# Side-chain replacements in a nanobody against a Myroides odoratus helix-turn-helix domain

Target, a helix-turn-helix domain from Myroides odoratus: MSIAYEINDRFAESVDHLIKTKKVQSREELSRELGIEPNTLADFISRRTNVGIDVVLKLCDSFGISIEYQLQGKGKMFLDKR

Starting nanobody (numbered sequentially along the chain): QVQLVESGGGSVQAGGSLRLSCAASGVSFSDSTVGWFRQAPGKQREFVAAITSALDDTYYADSVKGRFTITRDNAKNTMYLQMDSLKPEDTAVYYCNARVIDDDDYLNNYWGQGTQVTVSS

Structure prediction before any mutation:
């Protein structure tokens, strides 16, 4: 079992959820927010390459997503809104 | 109570085709990221294909791209994996997978029991 697959899985689910809930309008917009190319984002979602910690941290910081969730799969996807 | 039931597995000669189905109850595929994973004997489970819920984008592992096609029929709450040009290395148990974020922001990750695909040379 690869921890990297699990991290890519949760990363991909968060990407889909952010678009579904209109926190971003497209993968192109999300790529700009994360500072990566659209094809790099697509590679992470298809599990072609492992998503790096720097990209995970940007996702978490930009959208209030739990680092514990992304890295360990524990708890809720989003931090409490306090 | 969530249930995912795979069907369509079997034995086929190399170069042949199979179509897998996964029917779901207790979870809506229209709200889910759905996909297929596979596990060959002595190997780790690996990603095969997925459809996202937001834009219906499809993603494929490099080893199957161009040969496999994932589709979803939301009205029937069923997804399919069309497998063409099958190779012996495609031999594995294929698992249906659904991932959905609930109202409390927890990821719920559901798996079927698997269906065997065997490709003989």
């Amino acid at each position: 079992m690869s921890i990297a697959y699990e991290i890519n899985d949760r990363f991909a689910e968060s990407v889909d959820h952010l678009i579904k809930t209109k926190k971003v309008q497209s993968r192109e917009e999300l790529s700009r927010e994360l500072g990566i190319e659209p094809n790099t984002l697509a590679d992470f979602i298809s599990r072609r390459t492992n998503v790096g910690i720097d990209v995970v941290l940007k996702l978490c910081d930009s959208f209030g997503i739990s680092i514990e969730y992304q890295l360990q799969g524990k708890g809720k996807m989003f931090l409490d809104k306090r | 109570q969530v249930q995912l039931v795979e069907s369509g597995g079997g034995s086929v000669q190399a170069g042949g085709s199979l179509r897998l189905s996964c029917a779901a109850s207790g979870v809506s595929f229209s709200d889910s990221t759905v996909g297929w994973f596979r596990q060959a004997p002595g190997k780790q489970r690996e990603f095969v294909a997925a459809i996202t819920s937001a834009l219906d984008d499809t993603y494929y592992a490099d080893s199957v791209k161009g040969r496999f096609t994932i589709t979803r029929d939301n009205a029937k709450n069923t997804m399919y994996l069309q497998m063409d040009s099958l190779k012996p290395e495609d031999t594995a148990v294929y698992y249906c997978n659904a991932r959905v974020i609930d109202d409390d922001d927890y990821l719920n990750n559901y798996w079927g029991q698997g269906t065997q695909v065997t490709v003989s040379s």

All structures and binding effects were predicted from computer models, and none was measured.

Design 1. Carrying D105→H, the binder was predicted to bind worse than the starting design, which served as the reference. In CDR3, D105 had formed a backbone-to-backbone hydrogen bond with the target's M77 and lain against F78, both loop residues. The variant could not be placed reliably on the target, so its contacts were unknown.

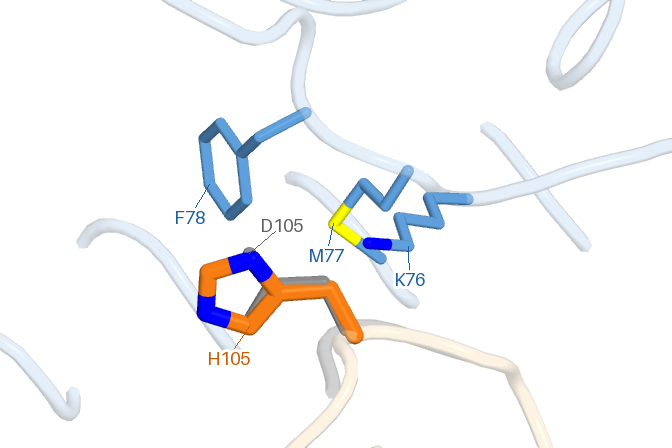
D105→H near target residues K76, M77 and F78, with the old side chain gray, the new one orange and the target's residues blue. In every panel, a dashed line is a polar contact in that particular model; a bond that most other predictions lack is treated as absent in the text.

Design 2. As a variant of the reference, D105→L was a weaker binder in the prediction. Leucine might seem a natural neighbor for the target's M77 and F78, but no dependable binding mode emerged. Adding hydrophobicity here was apparently not enough.

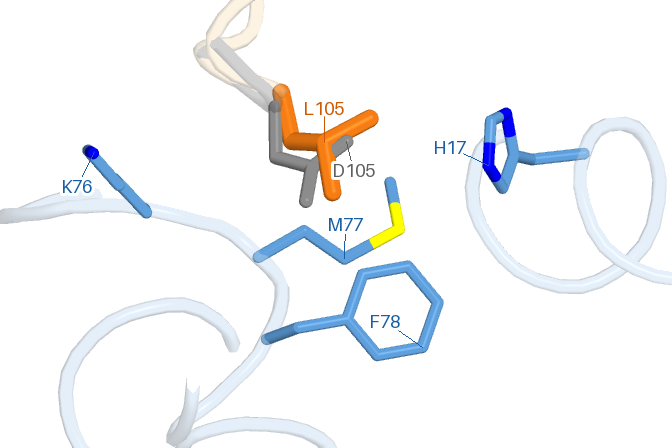
D105→L beside the target's H17, K76, M77 and F78.

Design 3. With Y59→K, the complex was expected to be far less stable. In CDR2, Y59 had hydrogen-bonded to the target's R27 and rested on the helical residues I45 and S46. The variant's position was uncertain, but a positive charge near R27 and R47 may have been repelled.

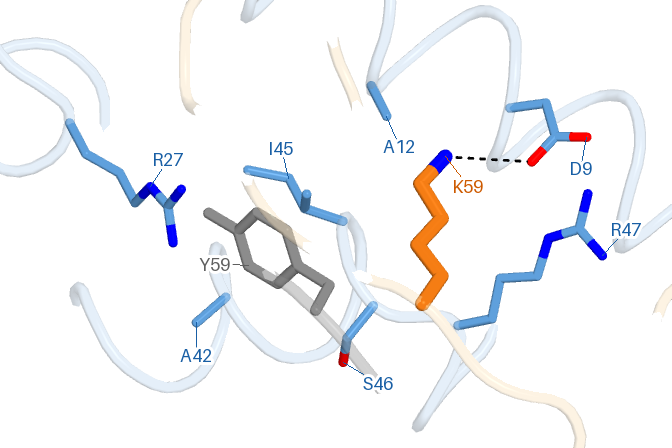
Y59→K amid target residues including R27, I45, S46 and R47.

Design 4. Carrying D105→G, the binder was predicted to bind worse than the reference, and it found no well-defined placement. A backbone hydrogen bond needs no side chain, but glycine may have loosened CDR3 while giving up the contact with the target's F78.

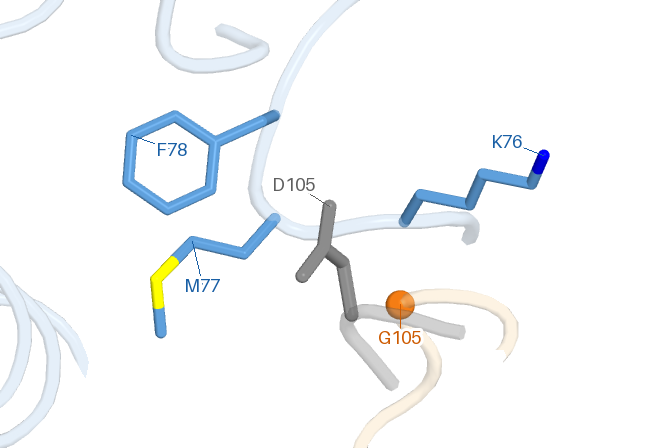
D105→G next to the target's K76, M77 and F78.

Design 5. The Y59→P variant was computed to be about as effective a binder as the reference, which stayed unchanged. Proline touched only the target's S46. Elsewhere, binder T33 lost its hydrogen bond to D16, and binder D62 its salt bridge to R48. The contacts did not explain why these losses were tolerated, but the tyrosine seemed dispensable.

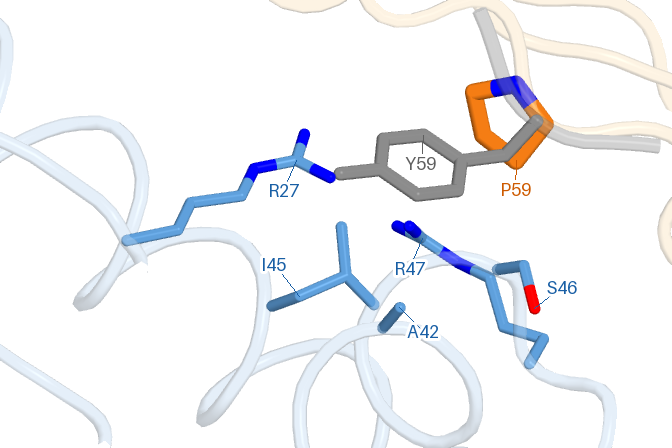
Y59→P with target residues R27, A42, I45, S46 and R47.

Design 6. Given S53→D/Y59→S, the complex was expected to be far less stable, and its geometry was unresolved. In CDR2, S53 had hydrogen-bonded to the target's D16 through both backbone and side chain. Aspartate could have repelled D16, while serine at 59 offered little surface to I45. Either replacement could have been responsible.

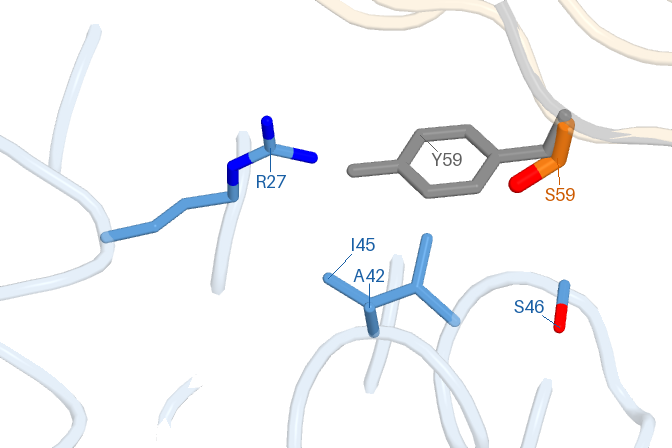
Y59→S laid onto the earlier design's pose, near the target's R27, A42, I45 and S46.

Design 7. Carrying R99→V, the binder was predicted to bind far worse, with no trustworthy pose. This CDR3 arginine had sat close to the target's R47, a like charge that looked worth removing. However, the acidic D9 and E13 were also nearby, and attraction to them may have mattered more.

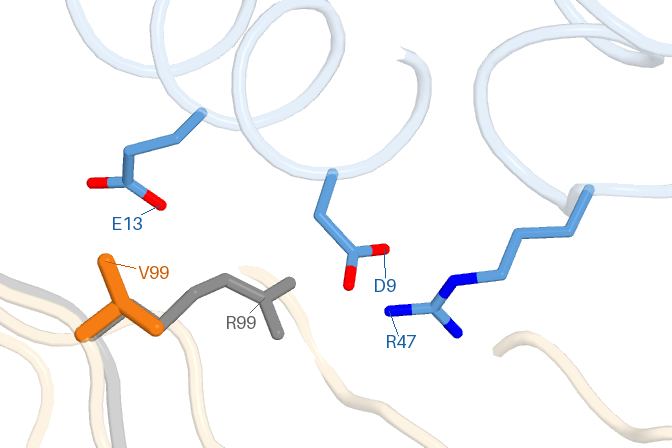
R99→V near the target's D9, E13 and R47.

Design 8. As a variant of the reference, T33→N was a stronger predicted binder and became the new reference. In CDR1, T33 had hydrogen-bonded to the target's E13 and D16, whereas asparagine only grazed these residues and A12. Binder Y59 also lost contact with S46. The contacts did not account for the gain.

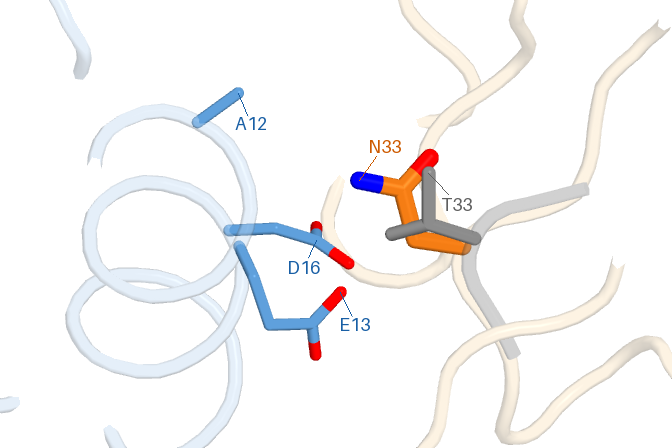
T33→N facing the target's A12, E13 and D16.

Design 9. With I101→L/D105→H, the complex was expected to be less stable than the reference. In CDR3, I101 had nestled against the target's E13, H17 and M77, and leucine kept only the last two. H105 preserved the backbone bond to M77 and the contact with F78. Histidine was a plausible cause nonetheless, having scored poorly alone in design 1.

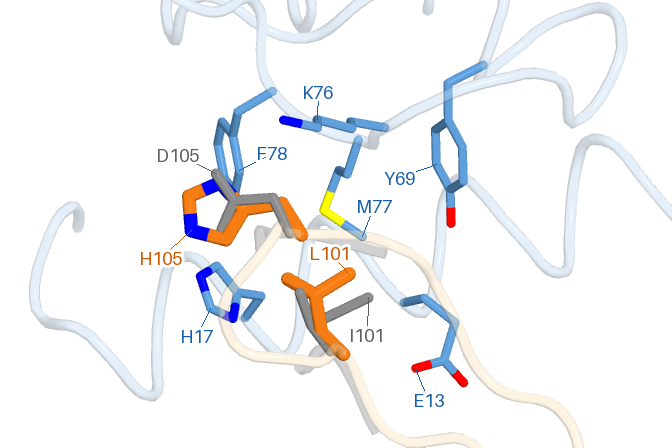
I101→L/D105→H with the target's E13, H17, Y69, K76, M77 and F78.

Design 10. Carrying T52→I/Y106→F, the binder was predicted to bind far worse and could not be positioned with confidence. T52 in CDR2 had touched the target's D16, and Y106 in CDR3 had lain along G75 and K76. Both replacements removed a hydroxyl beside a charged residue, but their effects could not be separated.

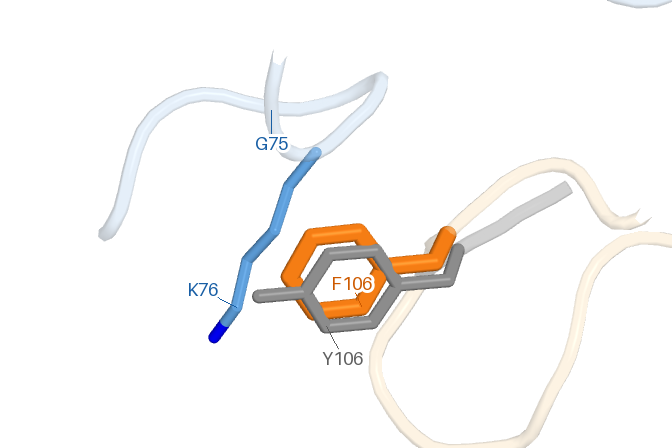
Y106→F beside the target's G75 and K76.

Design 11. The V34→I/Y59→I variant was a stronger binder in the prediction and took over as the reference. Position 34 in CDR1 had no consistent target contact before or after. I59 gave up tyrosine's hydrogen bond to R27 and its packing on R27 and A42, settling against I45 and S46. Binder A54 and L55 gained contacts with D16 and R27, respectively, while binder F37 and T52 lost theirs with Y5 and D16. A compact nonpolar side chain plausibly suited I45, though I34 may have helped from within the fold.

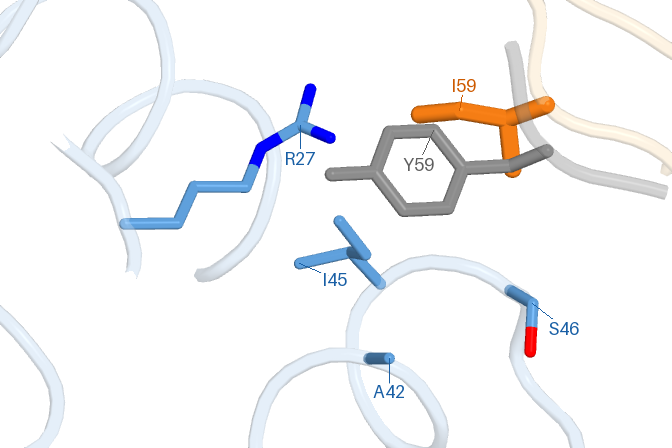
Y59→I among target residues R27, A42, I45 and S46.

Design 12. With I101→L alone, the complex was expected to be about as stable as before, and the reference was retained. Leucine stayed on the target's H17 and M77 and traded E13 for F78. This site seemed to accept either isomer, further implicating histidine in design 9.

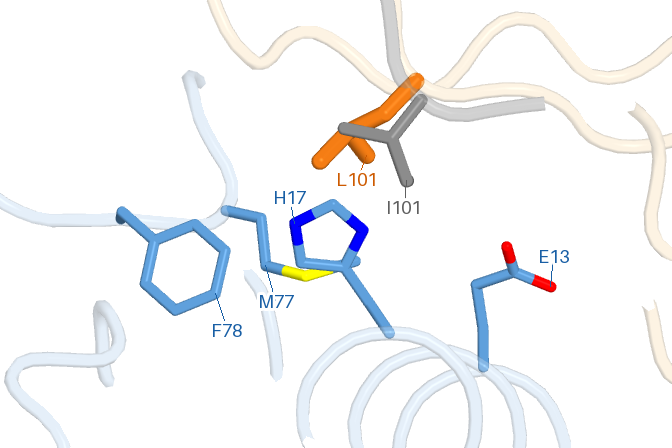
I101→L against the target's E13, H17, M77 and F78.

Design 13. Carrying T52→Q/D105→M, the binder was predicted to bind far worse. Q52 pressed against the target's D16, which threonine had by now only brushed. M105 kept the M77 backbone bond and the F78 contact and also reached H17. These added contacts did not explain the decline, and neither replacement was tested alone.

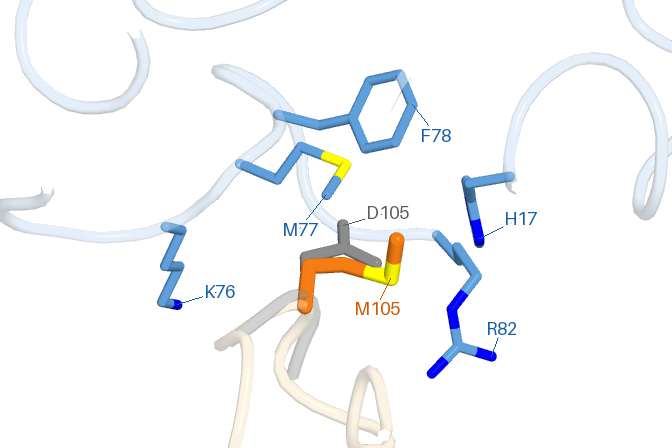
D105→M near the target's H17, K76, M77, F78 and R82.

Design 14. As a variant of the reference, D105→S was an about equally effective binder in the model and was not adopted. Serine reproduced aspartate's contacts with the target's M77 and F78. Together with the other replacements here, this suggested that a small polar side chain mattered more than negative charge.

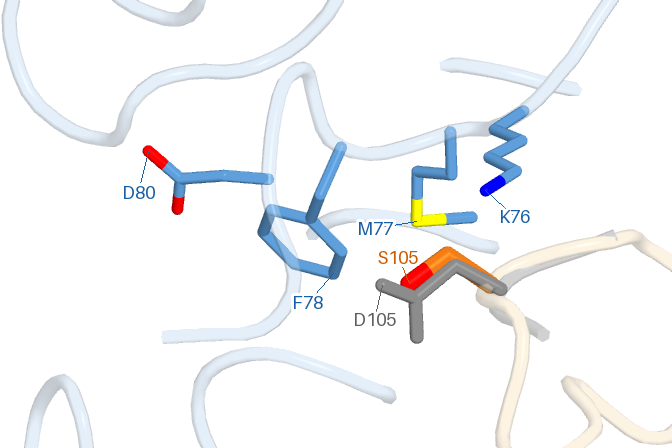
D105→S beside the target's K76, M77, F78 and D80.

Design 15. Given D57→S/L107→F, the complex was expected to be far less stable, and no convincing arrangement was found. D57 in CDR2 had formed a salt bridge with the target's R27, which serine could not replace. L107 in CDR3 had fitted against E13 and Y69, where phenylalanine may have been too bulky. Either could have caused the drop.

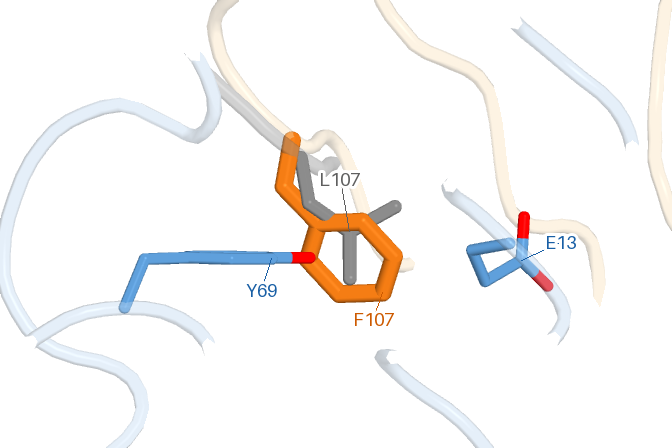
L107→F next to the target's E13 and Y69.

Design 16. Carrying S53→N, the binder was predicted to bind better and became the reference. Asparagine kept the backbone hydrogen bond to the target's D16 and the packing on K20, but lost serine's side-chain bond to D16. Binder D31 also lost its backbone bond to K20. A neutral amide may have suited this spot between opposite charges, although the contacts showed no clear reason for the gain.

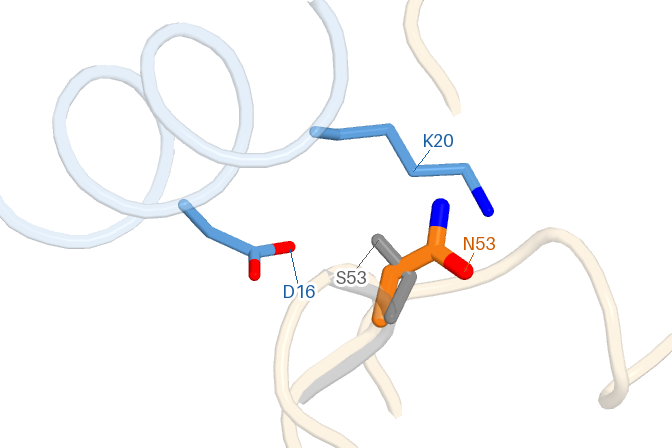
S53→N by the target's D16 and K20.

Design 17. The I59→Y/L107→F variant was computed to be a far weaker binder than the reference. Y59 regained the hydrogen bond to the target's R27 and touched R27, A42, I45 and S46, while F107 added R10 to its neighbors E13 and Y69. Binder N33 gained contact with D16 and N53 a hydrogen bond to K20, but binder F37 and L55 parted from D9 and R27, respectively. The larger rings may have shifted the fit. Both designs containing F107 fared badly, though neither isolated it.

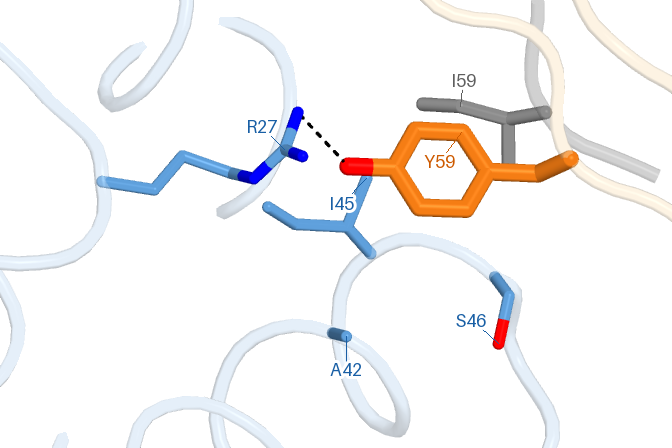
I59→Y with target residues R27, A42, I45 and S46.

The best overall was design 16, carrying T33→N/V34→I/S53→N/Y59→I. It was predicted to bind far better than the starting nanobody, with moderate confidence in its modelled interface.

Final sequence: QVQLVESGGGSVQAGGSLRLSCAASGVSFSDSNIGWFRQAPGKQREFVAAITNALDDTIYADSVKGRFTITRDNAKNTMYLQMDSLKPEDTAVYYCNARVIDDDDYLNNYWGQGTQVTVSS

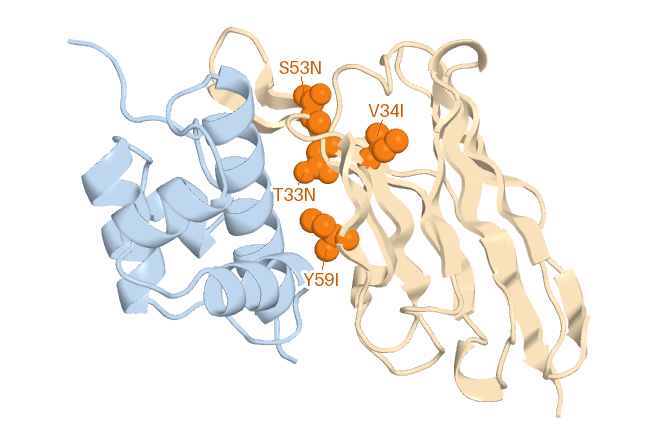
The whole final complex, with the target pale blue, the binder pale orange and the side chains that differ from the start as orange spheres.

Against the target helix bearing E13, D16 and K20, the predictions favored neutral amides at binder positions 33 and 53. In the final model, N33 hydrogen-bonded to E13, and the backbones of N53 and A54 to D16. Nonpolar side chains covered nearby patches: L55 on I19 and R27, F47 on S46 and R47, and I59, introduced together with I34, on I45 and S46. The acidic D57 and D62 paired with the target's R27 and R48.

In CDR3, the predictions favored keeping R99 near E13, isoleucine or leucine at 101 against H17 and M77, and aspartate or serine at 105, where the backbone bonded to M77. Y106 lay on G75 and K76, and L107 on E13 and Y69. The predictions argued against lysine at 59, valine at 99, and histidine, leucine or glycine at 105. Aspartate at 53, serine at 57, phenylalanine at 106 or 107 and replacements at 52 were suspect, but were tried only in pairs. Extra contacts alone were a poor guide to predicted binding.